# Side-chain preferences of a minibinder against integration host factor subunit beta

The target is integration host factor subunit beta, one subunit of a bacterial DNA-bending protein.

Target sequence: MKKTDLISSIFDSCNISKSDAKNSVEVILQKITDSIVSGDGVEVRGFGAFNKKHRKARQGINPKTGQKTQVEEKSVPSFKAGKSLKDLVNKSSD

Starting design, a 63-residue minibinder: PMSLRDIAADLASQPGMLLAAIAANELDRRIQRPLRSKDGGRRALEIGEAMHEGVEETFEDYQ

The predicted pose of the binder on its target:
Amino acid sequence: MKKTDLISSIFDSCNISKSDAKNSVEVILQKITDSIVSGDGVEVRGFGAFNKKHRKARQGINPKTGQKTQVEEKSVPSFKAGKSLKDLVNKSSD
Amino acid sequence: PMSLRDIAADLASQPGMLLAAIAANELDRRIQRPLRSKDGGRRALEIGEAMHEGVEETFEDYQ
Repeated sequence: MKKTDLISSIFDSCNISKSDAKNSVEVILQKITDSIVSGDGVEVRGFGAFNKKHRKARQGINPKTGQKTQVEEKSVPSFKAGKSLKDLVNKSSD
Repeated sequence: PMSLRDIAADLASQPGMLLAAIAANELDRRIQRPLRSKDGGRRALEIGEAMHEGVEETFEDYQ
């Protein structure tokens, strides 16, 4: 499922133009991203959380050249499913 | 940490953001409703994957 599927879902649910749905989803995603960047994150009850994940600086190897390169410390967005969601998915599939 | 409902409330307080606030509340309902059904976990997870992809794309734009 992709971002465009989210837009279509909101378009159908809210009975608004496709353009307004797109803008609304993008504003929502921007707000989630802002919270992640600030370090506060977003939690959805019973579902999971979106947080900033910290990648440690490491020395790596360029696979093309075999040369050592410095891999800089960086942050990426991360989603972690909550226990309740994991349990629900496991029970319905198993 | 902020919730989708917190985001909706914040948007509702901003001029011109009411439609996005309504959409944020609807998105929360679309996540919460499936969590109460036997097949809802898969649908909720699919929504989460779409949100995660959208956040990754948006996060790249910050850089």

The site spans the target's N-terminal helices, its strands and loops around Val44, Phe47 and Pro77, and part of its C-terminal helix. Binder helix 1 lies against target Val27 and Lys31, helix 2 runs from target Asp20 toward Phe47, and helix 3 passes the target's N-terminus to reach Thr33 and Val37.

All structures and binding outcomes here are computed, and none is measured. Each trial is compared with the baseline, the best design up to that point. Substitutions are always in the binder.

## The N-terminal segment and helix surfaces

In trial 1, Met2→Phe + Ala20→Leu is predicted to weaken binding. In the N-terminal loop, the phenylalanine meets target Ser35 and Val42 and keeps the backbone hydrogen bond to Glu43, but loses the one to Gly41. On helix 2, leucine touches target Ser24 and Val27, as alanine does. Helix 1 loses contacts, including the salt bridge from binder Asp10 to target Lys31, suggesting that one or both larger side chains displace it.

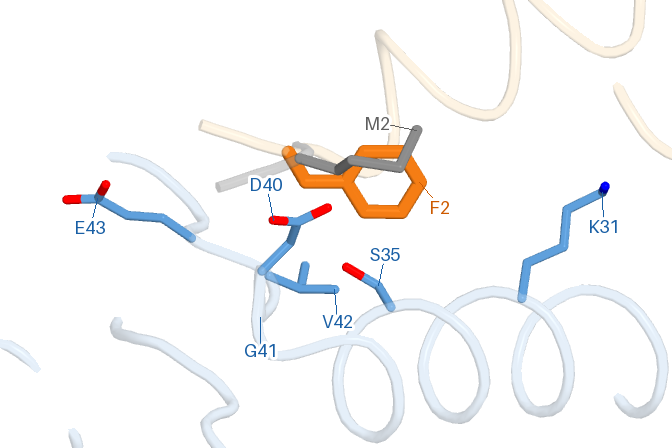
Met2→Phe near target Ser35, Gly41, Val42 and Glu43, with the old side chain in gray, the new one in orange and target residues in blue. These views use one predicted model apiece and draw its polar contacts as dashes; some don't hold up in repeat predictions, and the text doesn't count them.

Trial 2, Asp28→Thr + Val55→Met, leaves predicted binding about the same. On helix 3, methionine keeps valine's contacts with target Ile32 and Pro77 and reaches Leu29 and Phe50. On helix 2, position 28 gives up a marginal contact with target Val44, and binder Glu26 loses its hydrogen bond to target Ser13. Gains and losses may cancel, and the pair is not kept.

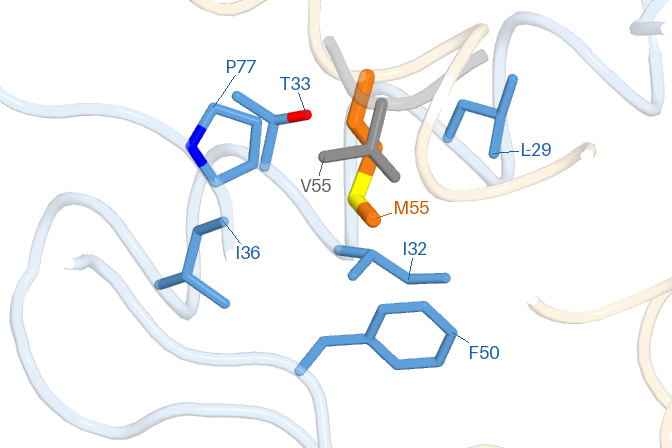
Val55→Met among target Leu29, Ile32, Phe50 and Pro77.

With Arg42→His in trial 3, binding is predicted to weaken greatly. The arginine, early in helix 3, only grazes target Val89 and Ser93, yet the variant cannot be placed reliably on the target. Such sparse contacts do not explain the effect.

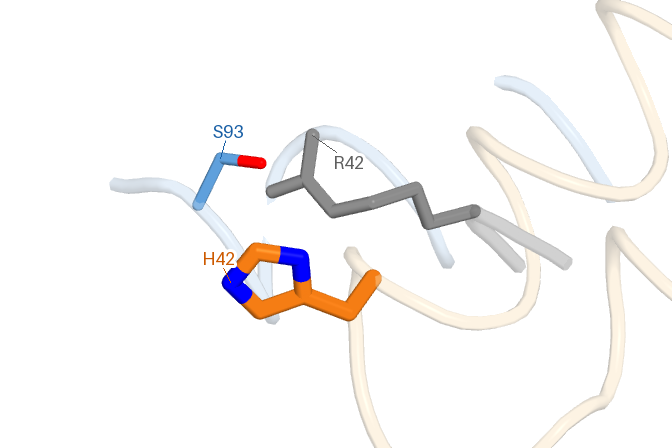
Arg42→His near target Ser93, with the variant laid onto the earlier design's pose.

Trial 4 combines Leu19→Pro + Thr58→Lys, with little change in predicted binding. Near the start of helix 2, proline loses target Ile16, stays against Asp20 and adds a backbone hydrogen bond to Ser24. On helix 3, lysine retains target Gln30 and Thr33, reaches Leu29 and forms a salt bridge with target Glu26. These additions bring no net benefit, so the starting design remains the baseline.

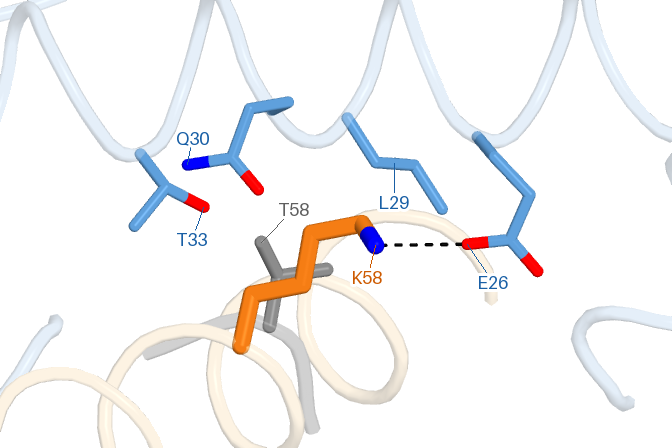
Thr58→Lys beside target Glu26, Leu29, Gln30 and Thr33.

Leu11→His, in trial 5, is predicted to weaken binding sharply. This helix 1 position still rests on target Val27 and Lys31, but binder Ile7, Met17 and Ala20 lose target Ile32, Val27 and Ser24, respectively. A rigid, polar ring may fit poorly against valine and the hydrocarbon stem of lysine, unsettling its neighbours.

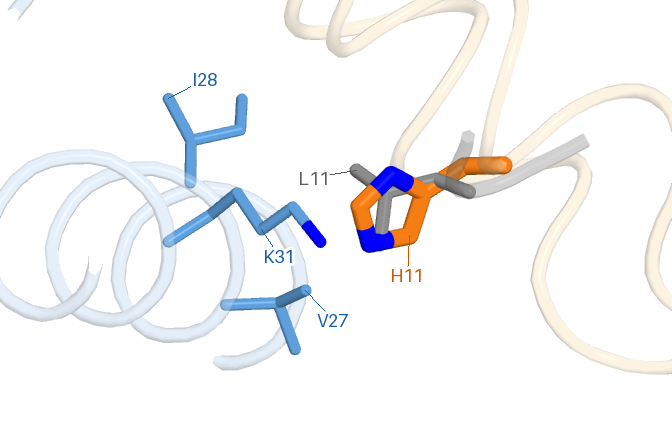
Leu11→His against target Val27, Ile28 and Lys31.

## Helix 3 and the interface edges

In trial 6, Thr58→Ile is predicted to strengthen binding and enters the baseline. Isoleucine keeps the contacts with target Gln30 and Thr33 and adds Leu29, while neighbouring binder Phe59 gains target Ile36. Branched like threonine but larger and without a hydroxyl, it probably suits this partly hydrophobic helix face better.

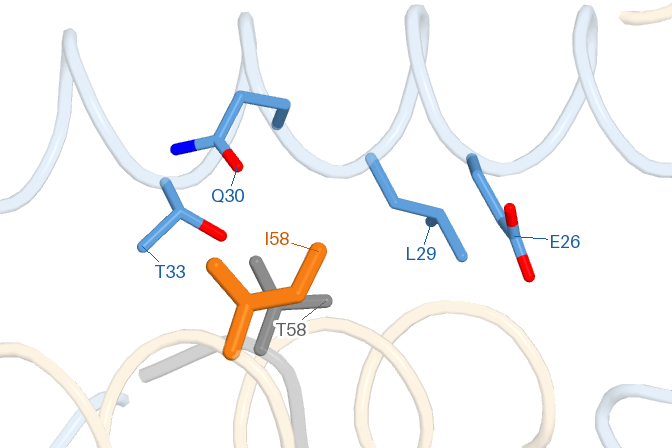
Thr58→Ile beside target Glu26, Leu29, Gln30 and Thr33.

Trial 7, Gly40→Trp + Phe59→Glu, is predicted to weaken binding greatly, and no dependable complex emerges. Both positions lie on helix 3. Glycine only brushes target Leu88, whereas phenylalanine nestles among target Thr33, Ile36, Val37, Ser75, Val76 and Pro77. Placing a charge in that largely nonpolar pocket is plausibly costly, though the bulky tryptophan may also contribute.

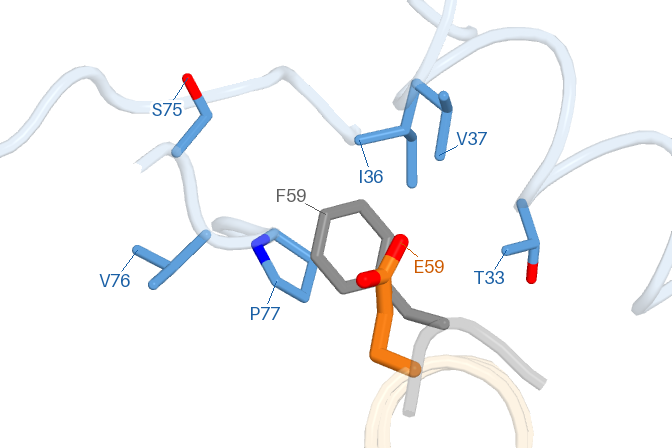
Phe59→Glu among target Thr33, Ile36, Val37, Ser75, Val76 and Pro77.

For Leu4→Met + Ile47→Arg in trial 8, the prediction is much weaker binding, with an uncertain binder position. In the baseline, the helix 1 leucine covers target Val44 and the helix 3 isoleucine covers target Met1. Either a more flexible chain or a new charge could disturb these hydrophobic pairings.

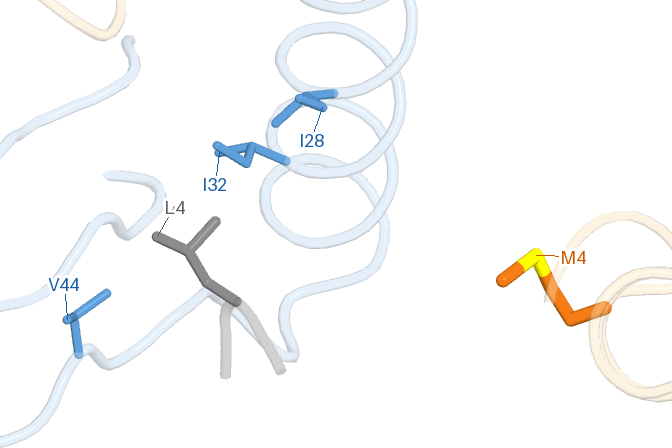
Leu4→Met near target Ile28, Ile32 and Val44, with the variant laid onto the earlier design's pose.

Trial 9 applies Leu19→Pro alone, and predicted binding is essentially unchanged. Contact with target Asp20 gives way to a backbone hydrogen bond with target Ser24. Proline is often tolerated in a helix's first turn, which may explain this result and fits trial 4. The baseline keeps leucine.

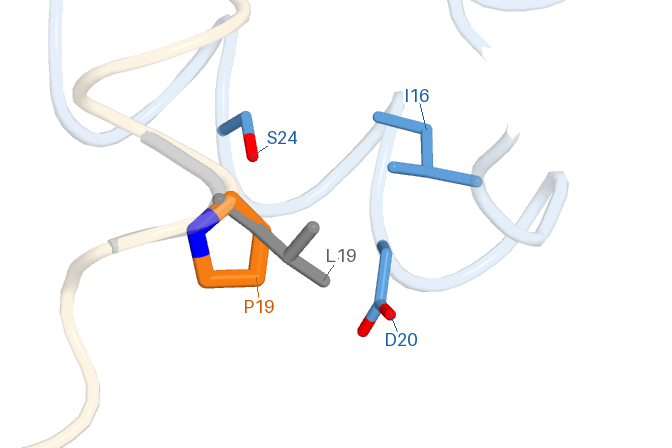
Leu19→Pro near target Ile16, Asp20 and Ser24.

Pro1→Asn + Glu56→Ile, in trial 10, is predicted to weaken binding. The N-terminal asparagine stays against target Glu43 and adds a hydrogen bond, while isoleucine on helix 3 firms up a marginal contact with target Pro77. However, binder Leu35 loses target Gly46 and binder Phe59 loses target Ile36. These losses may outweigh the local gains.

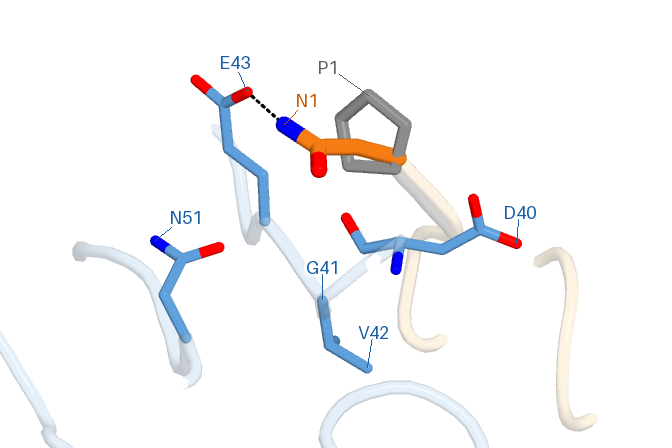
Pro1→Asn near target Gly41, Val42, Glu43 and Asn51.

## Helix 2 and its adjoining loop

In trial 11, Arg30→Ile is predicted to strengthen binding and is carried forward. Arginine touches target Ser9 and hydrogen-bonds to Ser13, whereas isoleucine lies against both serines and target Ile10. Binder Arg43 also gains contact with target Met1 and a hydrogen bond to target Ser9. Compact nonpolar packing appears to be worth more here than the original hydrogen bond.

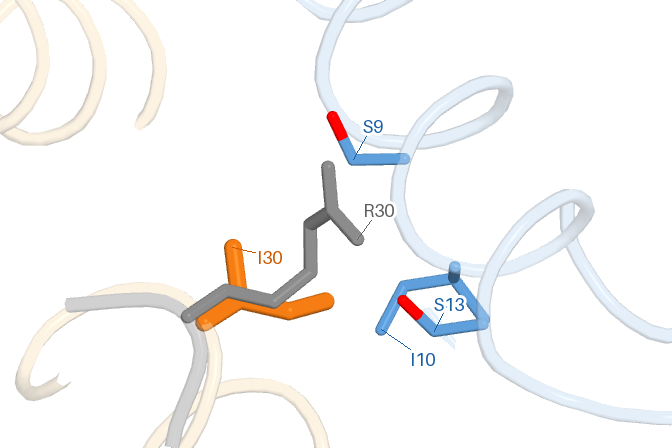
Arg30→Ile against target Ser9, Ile10 and Ser13.

Ile22→Lys makes no appreciable difference to predicted binding in trial 12 and is not kept. Neither side chain maintains contact with the target, which probably explains why this helix 2 position accepts a charge.

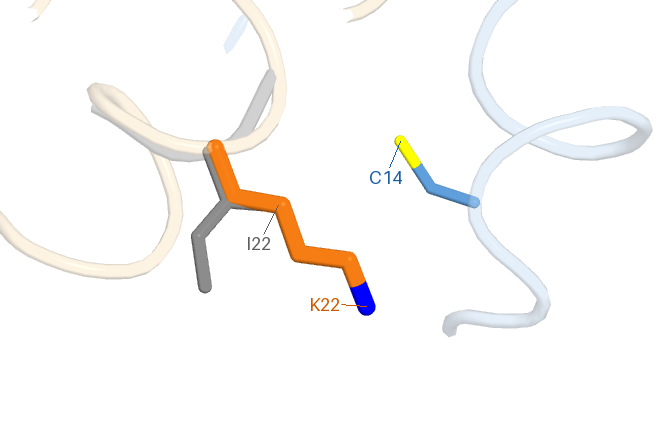
Ile22→Lys, shown with target Cys14.

Trial 13, Asp39→Pro, is predicted to weaken binding. In the loop before helix 3, aspartate only skims target Ser92 and proline has no stable partner. That small loss explains little, but proline may restrict the backbone turn between the helices.

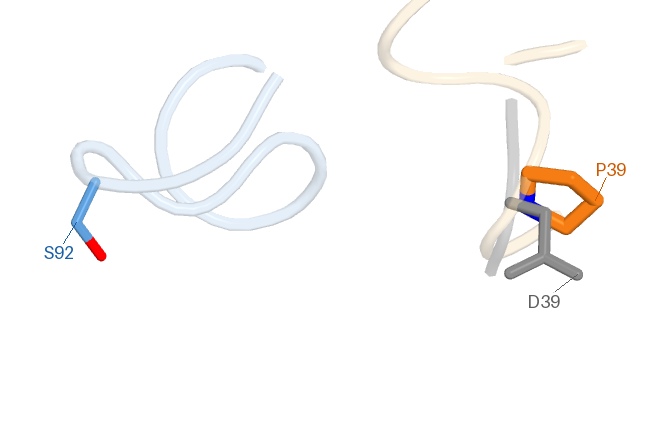
Asp39→Pro near target Ser92.

## Contacts along the target's N-terminal helices

In trial 14, Met2→Ser + Ile58→Pro is predicted to weaken binding greatly. Serine preserves the backbone pairing with target Gly41 and Glu43 and adds hydrogen bonding to Asp40. Proline retains target Thr33 but loses Leu29 and Gln30. Because it also lacks the amide hydrogen needed within a helix, proline is the likelier cause, although the trial does not isolate it.

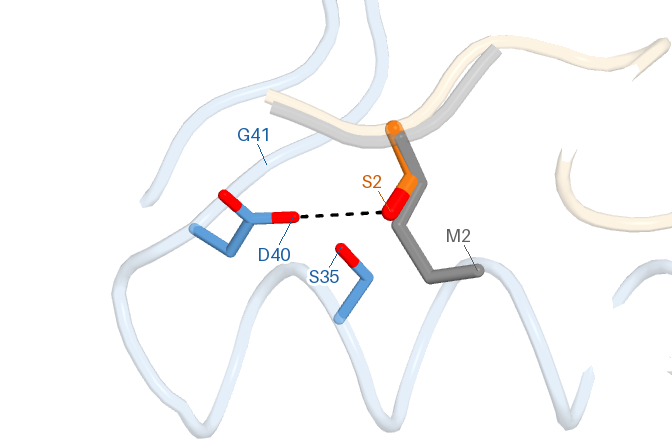
Met2→Ser near target Ser35, Asp40 and Gly41.

With Met17→Gln + Glu26→Phe in trial 15, binding is predicted to weaken markedly. In the loop after helix 1, glutamine largely gives up methionine's contact with target Val27. On helix 2, phenylalanine keeps target Cys14 but loses Ser13. Reduced hydrophobic cover, a poorly fitting ring or both could be responsible.

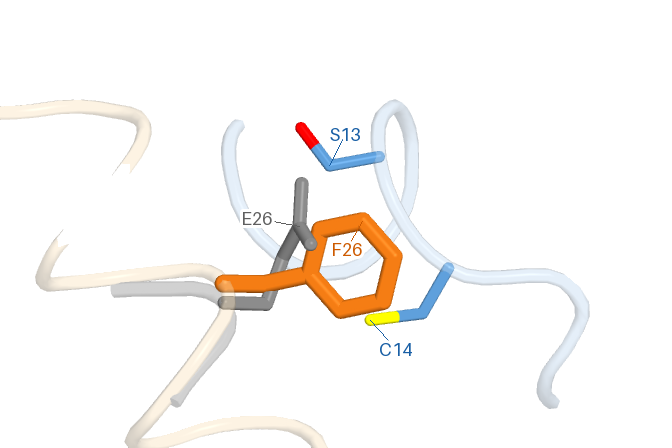
Glu26→Phe beside target Ser13 and Cys14.

Trial 16, Leu11→Ala, leaves predicted binding about level and is not adopted. Alanine keeps target Lys31 but no longer reaches Val27, while binder Ile7 gains target Val42. Together with trial 5, this suggests that position 11 tolerates lost bulk much better than a polar ring.

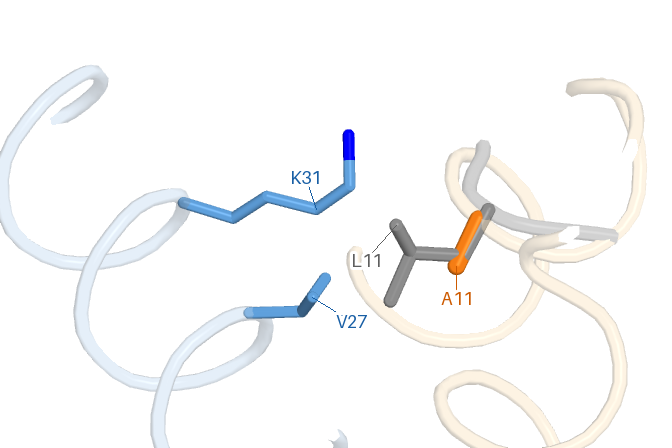
Leu11→Ala near target Val27 and Lys31.

In trial 17, Gly54→Ala + Phe59→Tyr is predicted to strengthen binding, and both substitutions are kept. Glycine scarcely reaches target Leu29, whereas alanine rests on both Leu29 and Lys3 and may also stabilize helix 3. Tyrosine occupies phenylalanine's pocket, gaining target Ile36 and losing Val76. The benefit comes despite a lost salt bridge between binder Glu57 and target Lys3, and cannot be assigned to either substitution alone.

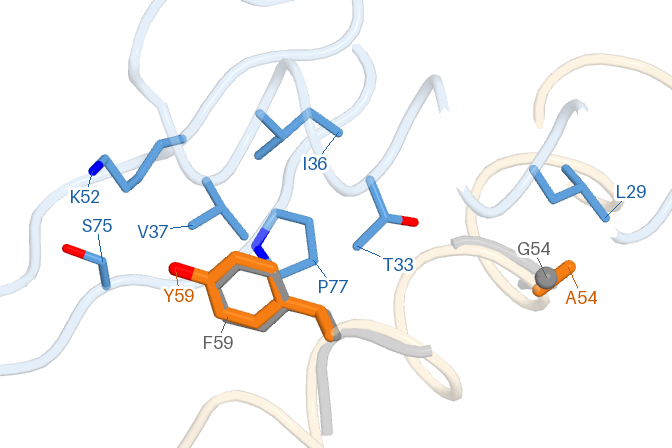
Gly54→Ala + Phe59→Tyr among target Leu29, Thr33, Ile36, Val37, Ser75 and Pro77.

## The interface as a whole

The best design carries Arg30→Ile + Gly54→Ala + Thr58→Ile + Phe59→Tyr and is predicted to bind far more strongly than the starting design.

Final sequence: PMSLRDIAADLASQPGMLLAAIAANELDRIIQRPLRSKDGGRRALEIGEAMHEAVEEIYEDYQ

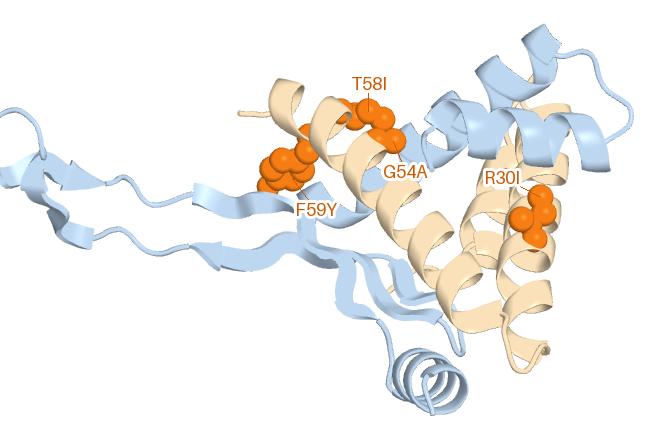
The final complex, with the target in pale blue, the binder in pale orange and side chains that differ from the start as orange spheres.

The predictions favor compact nonpolar packing on the target's N-terminal helices: isoleucine at binder position 30 against target Ile10, and at position 58 against target Leu29. They also favor, as a pair, alanine at 54 and tyrosine at 59, whose ring sits between target Ile36, Val37 and Pro77. The modelled interface retains hydrophobic binder residues at 4, 17 and 47, against target Val44, Val27 and Met1, respectively. Its polar contacts include the backbone pairing at binder position 2 and binder Glu26 with target Ser13.

The predictions disfavor histidine at binder position 11 or 42 and proline at 39. Paired substitutions also caution, less conclusively, against charge at 47 or 59, proline at 58, glutamine at 17 and added bulk at 2, 20 or 26. Positions 19 and 22 accept the changes tried, and an extra hydrogen bond or salt bridge does not by itself ensure stronger predicted binding.